Target, the cytotoxic translational repressor of a Mesorhizobium ephedrae toxin-antitoxin system: MKEIAYSKAALKALMRMPANTAALIRSKIEQYAREPETLANNVKTLAGMDGVLRLRVGDWRVVFTETGDVVAIIRVAPRGGAYE

Starting nanobody, numbered sequentially rather than by an antibody scheme: QVQLVESGGGSVQAGGSLRLSCAASGSILSLFSMGWFRQAPGKEREGVAALIIRLGWTYYANSVKGRFTVSLDNAKNTVYLQMNSLKPEDTALYYCAATREIHVRFLSPSSYDYWGQGTQVTVSA

The predicted pose of the binder on its target:
Amino acid sequence: MKEIAYSKAALKALMRMPANTAALIRSKIEQYAREPETLANNVKTLAGMDGVLRLRVGDWRVVFTETGDVVAIIRVAPRGGAYE
Amino acid sequence: QVQLVESGGGSVQAGGSLRLSCAASGSILSLFSMGWFRQAPGKEREGVAALIIRLGWTYYANSVKGRFTVSLDNAKNTVYLQMNSLKPEDTALYYCAATREIHVRFLSPSSYDYWGQGTQVTVSA
Repeated sequence: MKEIAYSKAALKALMRMPANTAALIRSKIEQYAREPETLANNVKTLAGMDGVLRLRVGDWRVVFTETGDVVAIIRVAPRGGAYE
Repeated sequence: QVQLVESGGGSVQAGGSLRLSCAASGSILSLFSMGWFRQAPGKEREGVAALIIRLGWTYYANSVKGRFTVSLDNAKNTVYLQMNSLKPEDTALYYCAATREIHVRFLSPSSYDYWGQGTQVTVSA
């Protein structure tokens, strides 16, 4: 399983949502880091941003990068958030 | 300001268990994170375990994973460190620490603003 690193912005967003929603998002990020193929349909590359990916979790989007052994969580935002 | 008071230290044989407590004088829910640190004589203070209060997320140094568990009792405004399968190398002065500021280096002493006075843990072979 790759290492997961959260940005300050991602942590701030997670703390502002309901606890069960934050737990679901964490579990999906961990699933991706362990078994990315199981979430392939939920992952897309963001247009115009080389190496930046988006994971869909219900009405939420996890913006991240992935290098070697690390999944770096940049932002967590609702649908229609900062990357649209 | 937040005051932190550790308790529960003592002497045990290798393989034994201890539970440390860290009582906070202010509301623990106003904090971002709390951490446990330790310092053996002649060594630098090192991170042992940490908790992001609002998320309930825990982090552990590799040397203690599977043996130590952090927990929160919000009603008592207290964080615990359950230490099982203790080894002589766990001997140290243990501190709890806290901060209100969001950070990402959970086991780094420099990330924490408030510190307790420490409680001694001694593990004999």

The site spans a target strand (Glu3 to Tyr6), loop residue Ser7, and a helical surface of Lys8, Leu11, Lys12, Leu14, Met15, Ala22, Arg26 and Glu30. Nothing here was made or tested; all structures and binding effects are computed. Each step edits the template, the best binder so far, and is compared with it.

## Step 1: V104G

The binder's Val104, in CDR3, rests against target Ser7 and Lys8. Is V104G predicted to disrupt association?

Result: No, it should promote association, and it becomes the template. Gly104 only grazes target Ala5, Tyr6 and Leu11, but binder Trp57 gains Ala22, Phe106 gains Tyr6, and the Thr58 backbone hydrogen-bonds to Arg26. Removing the side chain probably lets the binder settle closer.

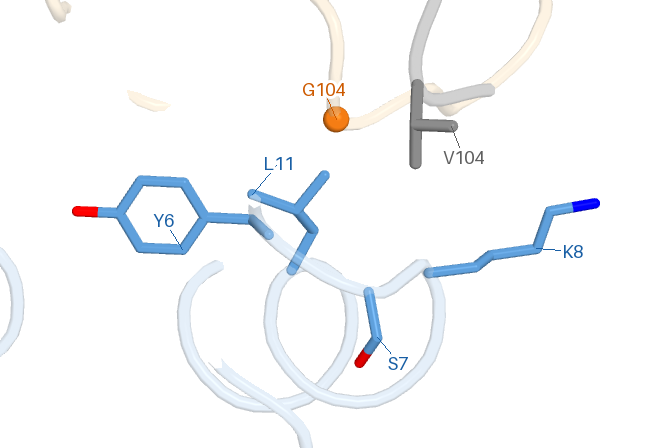
V104G near Tyr6, Ser7, Lys8 and Leu11, with the old side chain gray, the new orange and target residues blue. The close-ups each come from a single predicted structure, whose polar contacts are dashed; the text follows the consensus of the predictions, so the two can differ.

## Step 2: R54E

Arg54, in CDR2, lies against target Met15. Does R54E strengthen the binder's predicted hold?

Result: No, modelled binding weakens, so the template stays. Glu54 still touches Met15, and binder Arg105 gains target Ala5. These contacts do not explain the loss.

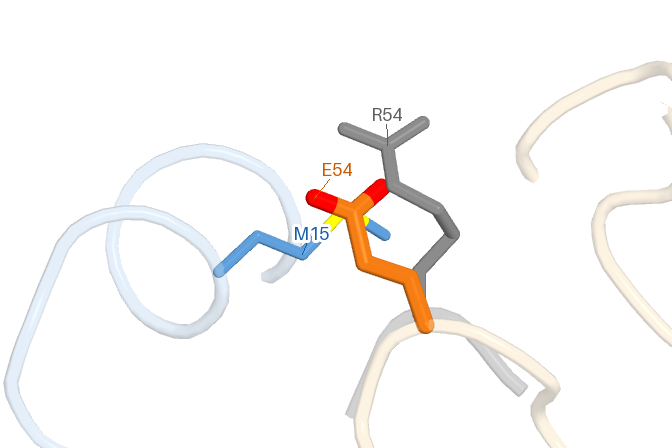
R54E beside target Met15.

## Step 3: L55Y/Y59D/G104T

In CDR2, Leu55 covers target Leu14 and Met15, while Tyr59 brushes Arg26. Gly104 skims the strand. Does predicted binding get worse or better with L55Y/Y59D/G104T?

Result: Much worse, most likely, and the variant is dropped. No reliable complex emerges. Added bulk at 55 or 104 may crowd the interface, but the effects cannot be separated.

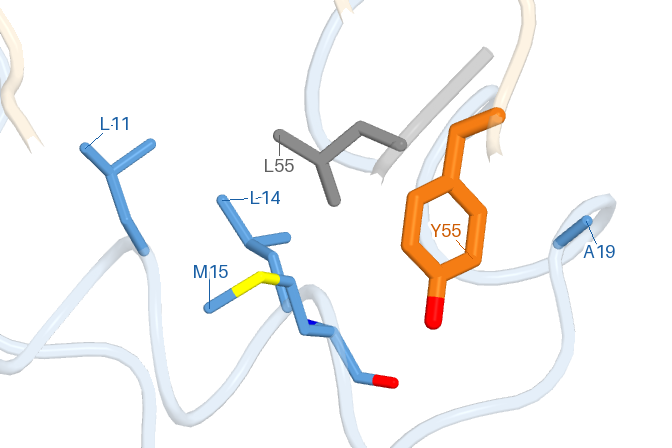
L55Y laid onto the template's pose, near target Leu11, Leu14, Met15 and Ala19.

## Step 4: F32I/R54L/I102D

Phe32 (CDR1) and Arg54 touch target Met15, and Ile102 (CDR3) meets Lys8, Leu11, Lys12 and Met15. Is F32I/R54L/I102D expected to disrupt association?

Result: Yes, severely in the model, which finds no dependable pose. The template stays. Aspartate could complement the lysines, but placing its charge against Leu11 and Met15 may be costly. The other edits could also contribute.

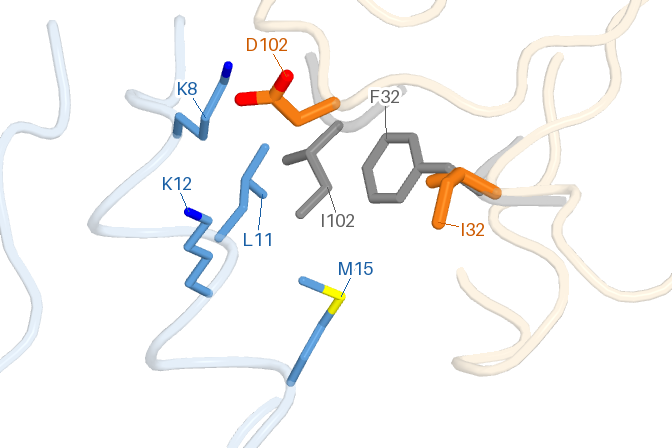
I102D and F32I laid onto the template's pose, near target Lys8, Leu11, Lys12 and Met15.

## Step 5: L55A

Leu55 sits on the hydrophobic target pair Leu14 and Met15. Does L55A strengthen predicted binding?

Result: No, computed binding is far weaker, and Leu55 stays. Ala55 hardly reaches Met15. Binder Arg54 loses Met15, Trp57 trades Tyr6 and Ala22 for Met15, and Lys65 nears the like-charged target Arg34. Leucine probably fills space that keeps CDR2 seated.

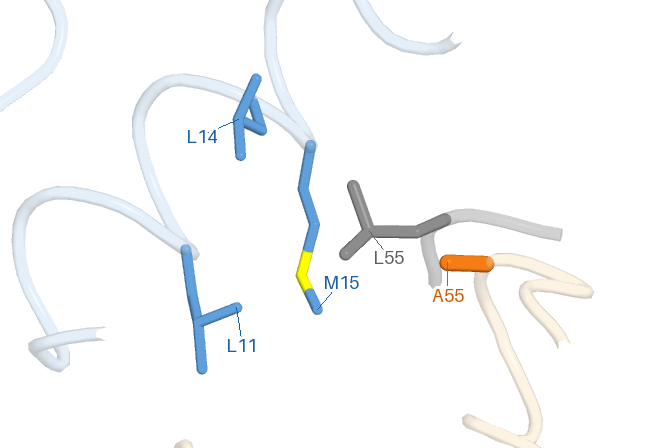
L55A near target Leu11, Leu14 and Met15.

## Step 6: R54E/R105I

Arg54 contacts target Met15, while Arg105, in CDR3, has no lasting partner. Is binding predicted to get worse or better with R54E/R105I?

Result: Worse, most likely, so neither edit is kept. Glu54 retains Met15 and Ile105 finds no steady contact. The outcome resembles R54E alone, again without an evident cause.

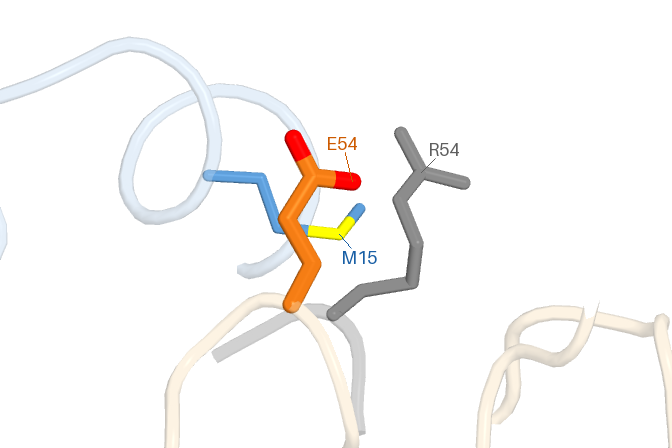
R54E, from the double variant, beside target Met15.

## Step 7: L29S/H103G/R105I

Leu29 (CDR1) and Arg105 make no steady target contact, and His103 (CDR3) just brushes Leu11. Does L29S/H103G/R105I disrupt the modelled association?

Result: No, association is predicted to improve, and this becomes the template. Ser29 stays off the target, Gly103 grazes Tyr6, Ser7 and Leu11, and Ile105 now lies on Glu3 and Ala5. Binder Phe32 gains Leu11, while Ile102 loses Lys12. A more flexible CDR3 may fit the strand better, though no single edit can take the credit.

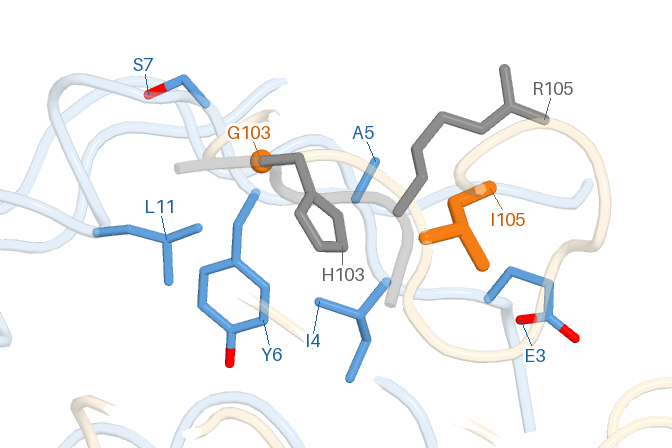
R105I and H103G along target Glu3 to Ser7 and Leu11.

## Step 8: F32W

Phe32 now rests on target Leu11 and Met15. Is F32W expected to strengthen the binder's hold?

Result: No, predicted binding weakens, and Phe32 stays. Trp32 touches the same two residues, so its larger ring may add bulk without improving the fit.

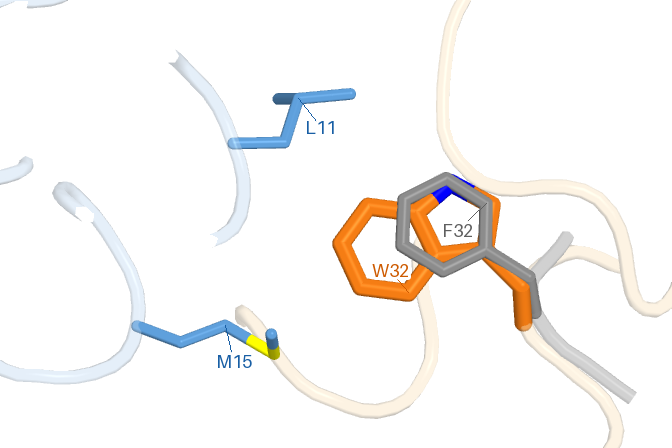
F32W against target Leu11 and Met15.

## Step 9: T58Q

Thr58, in CDR2, hydrogen-bonds through its backbone to target Arg26. Would T58Q make computed binding worse or better?

Result: Most likely neither, and the template stays. Gln58 keeps the bond, as suits an interaction made by the backbone. Binder Tyr59 gains a hydrogen bond to Arg26 while Phe32 loses Met15, changes that may offset each other.

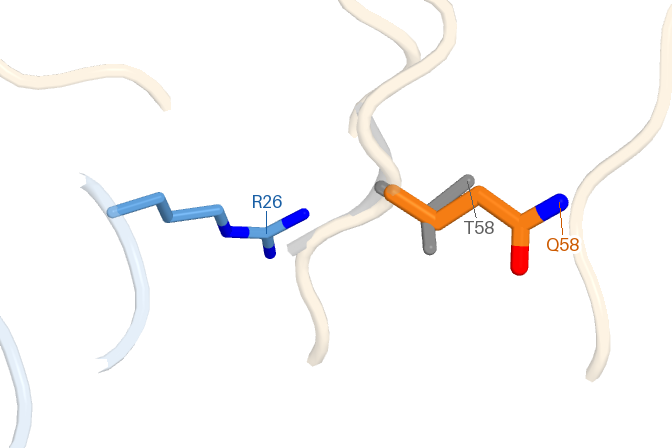
T58Q beside target Arg26.

## Step 10: L55V/Y59N/I105P

Leu55 contacts target Leu14 and Met15, Tyr59 leans on Arg26, and Ile105 covers Glu3 and Ala5. Is L55V/Y59N/I105P predicted to disrupt association?

Result: Yes, predicted association suffers badly, with no credible pose, and the edits are discarded. Shorter side chains may lose packing, and proline may distort CDR3, but their shares are unknown.

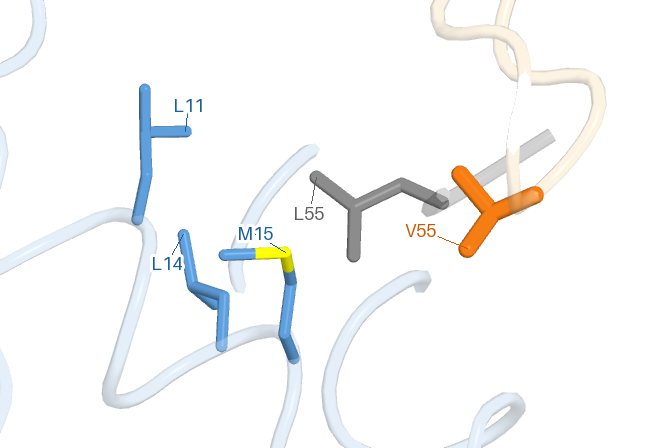
L55V laid onto the template's pose, near target Leu11, Leu14 and Met15.

## Step 11: G104T

In this template, Gly104 forms a backbone-to-backbone hydrogen bond with target Tyr6. Does G104T strengthen modelled binding?

Result: No, predicted binding falls sharply, and Gly104 stays. Thr104 meets Ser7 and Lys8, as valine did, in place of the Tyr6 bond. Binder Ile102 regains Lys12, but Phe32 loses Leu11, Trp57 loses Ala22 and Thr58 loses Arg26. A side chain here seems to prop the binder away from the strand.

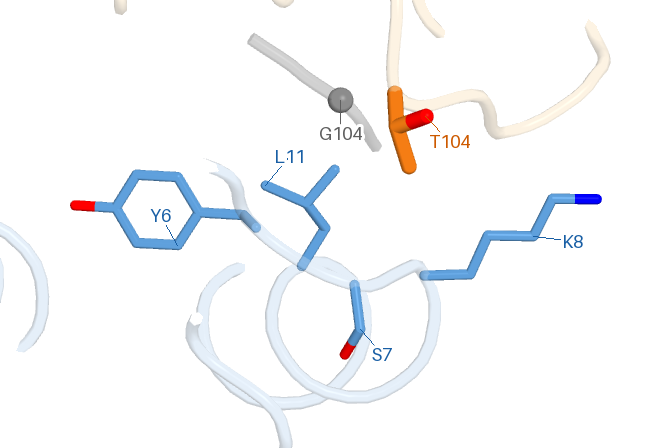
G104T near target Tyr6, Ser7, Lys8 and Leu11.

## Step 12: G103I/G104T/I105E

Gly103 skims target Tyr6, Ser7 and Leu11, Gly104 bonds to Tyr6, and Ile105 lies over Glu3 and Ala5. Is predicted binding worse or better with G103I/G104T/I105E?

Result: Far worse, most likely, so the template stays. The pose shifts: Ile103 only grazes Leu11, Thr104 meets Ser7 and Lys8, and Glu105 loses the strand, perhaps repelled by Glu3. The other contact changes match G104T alone, which may account for much of the loss.

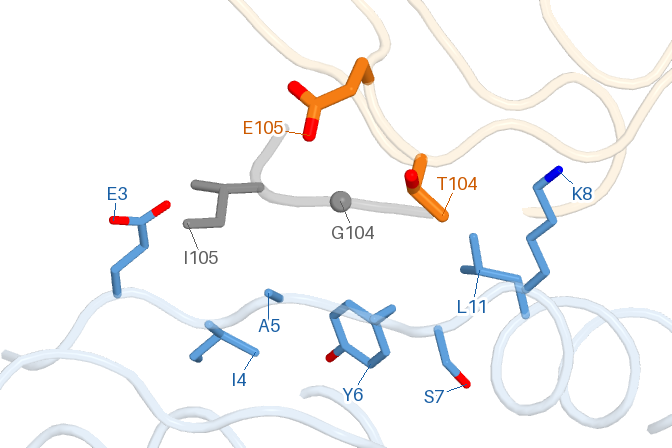
G104T and I105E along target Glu3 to Lys8 and Leu11.

## Step 13: W57V

Trp57, in CDR2, spans target Tyr6, Leu14, Ala22 and Arg26. Is W57V expected to disrupt association?

Result: Yes, heavily: no trustworthy complex is predicted, and Trp57 stays. Valine is hydrophobic too, but probably too small to bridge strand and helices as the broad indole ring does.

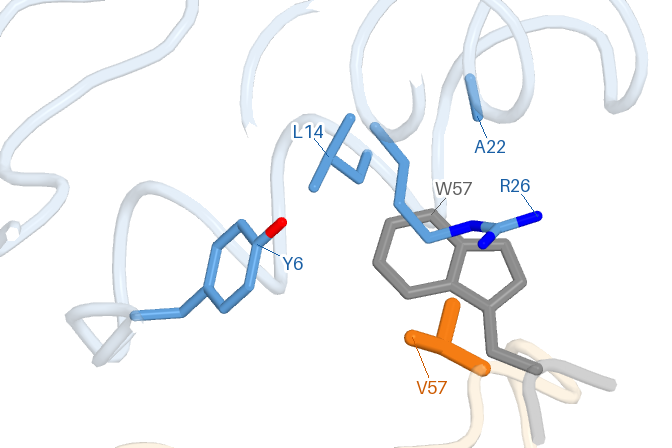
W57V among target Tyr6, Leu14, Ala22 and Arg26.

## Step 14: L55I/T58K/I102Y

Leu55 touches target Leu14 and Met15, Thr58 bonds to Arg26, and Ile102 meets Lys8, Leu11 and Met15. Does L55I/T58K/I102Y strengthen the predicted hold?

Result: No, computed binding is much weaker, without a convincing pose, and the variant is dropped. Altered branching at 55, positive charge near Arg26 or bulk at 102 could each be responsible.

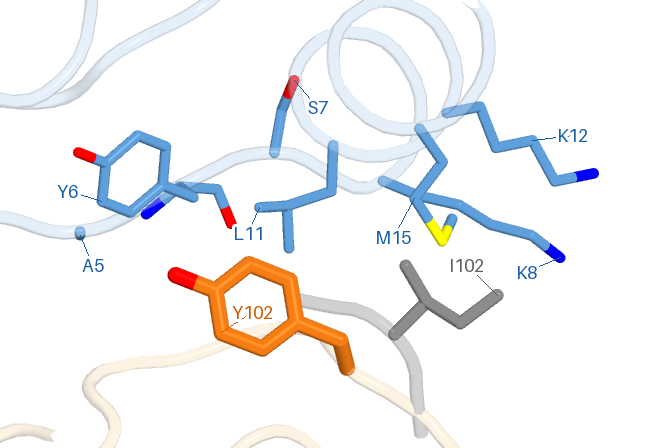
I102Y laid onto the template's pose, near target Lys8, Leu11, Lys12 and Met15.

## Step 15: M34V/R54E

Met34, in CDR1, has no steady target contact, and Arg54 touches Met15. Does modelled binding get worse or better with M34V/R54E?

Result: Better, most likely, and this becomes the template. Val34 stays off the target, Glu54 keeps Met15, and binder Leu55 loses Leu14, none of which explains the gain. R54E fared worse on an earlier template, so Val34 or the step 7 edits may change its effect.

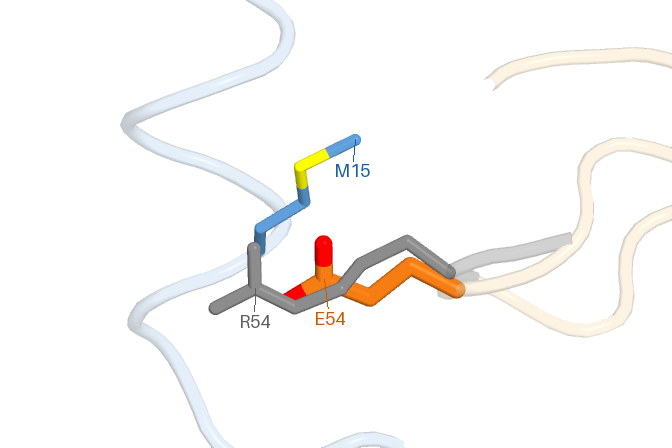
R54E, from this variant, beside target Met15.

## Step 16: G104D

Gly104 still pairs with the backbone of target Tyr6. Is G104D predicted to disrupt association?

Result: Yes, the predicted disruption is large, with no reliable pose, and Gly104 stays. As with valine and threonine, there is probably too little room, and burying a charge may add to the cost.

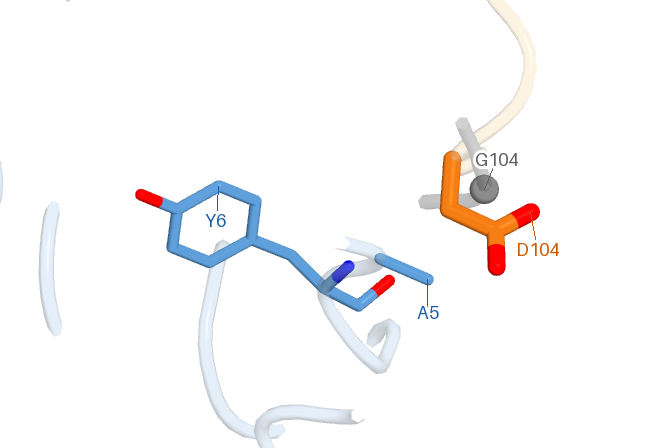
G104D near target Ala5 and Tyr6.

## What the target wants

The best design, from step 15, carries L29S/M34V/R54E/H103G/V104G/R105I: QVQLVESGGGSVQAGGSLRLSCAASGSISSLFSVGWFRQAPGKEREGVAALIIELGWTYYANSVKGRFTVSLDNAKNTVYLQMNSLKPEDTALYYCAATREIGGIFLSPSSYDYWGQGTQVTVSA

Its interface is modelled with confidence, and its predicted binding is far better than the starting nanobody's.

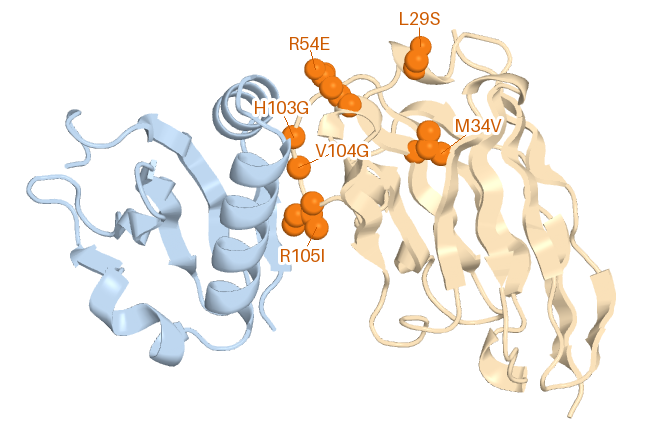
The final complex, with the target pale blue, the binder pale orange and side chains that differ from the start as orange spheres.

The predictions favor a CDR3 lying close along the target strand, with Gly104 bonding to the Tyr6 backbone. Gly103 and a hydrophobic Ile105 over Glu3 and Ala5 suit this arrangement, though their separate contributions are unknown.

They also favor hydrophobic cover for target Leu11 and Met15: binder Phe32 on both, Leu55 on Met15, and Ile102 and Phe106 on Leu11. The large aromatic Trp57 bridges Tyr6, Ala22 and Arg26, while Tyr59 and the Thr58 backbone hydrogen-bond to Arg26. Position 58 tolerates glutamine, and the preferred charge at 54 appears to depend on the rest of the binder.

The predictions argue against a side chain at 104, shrinking Leu55 or Trp57, and enlarging Phe32 to tryptophan.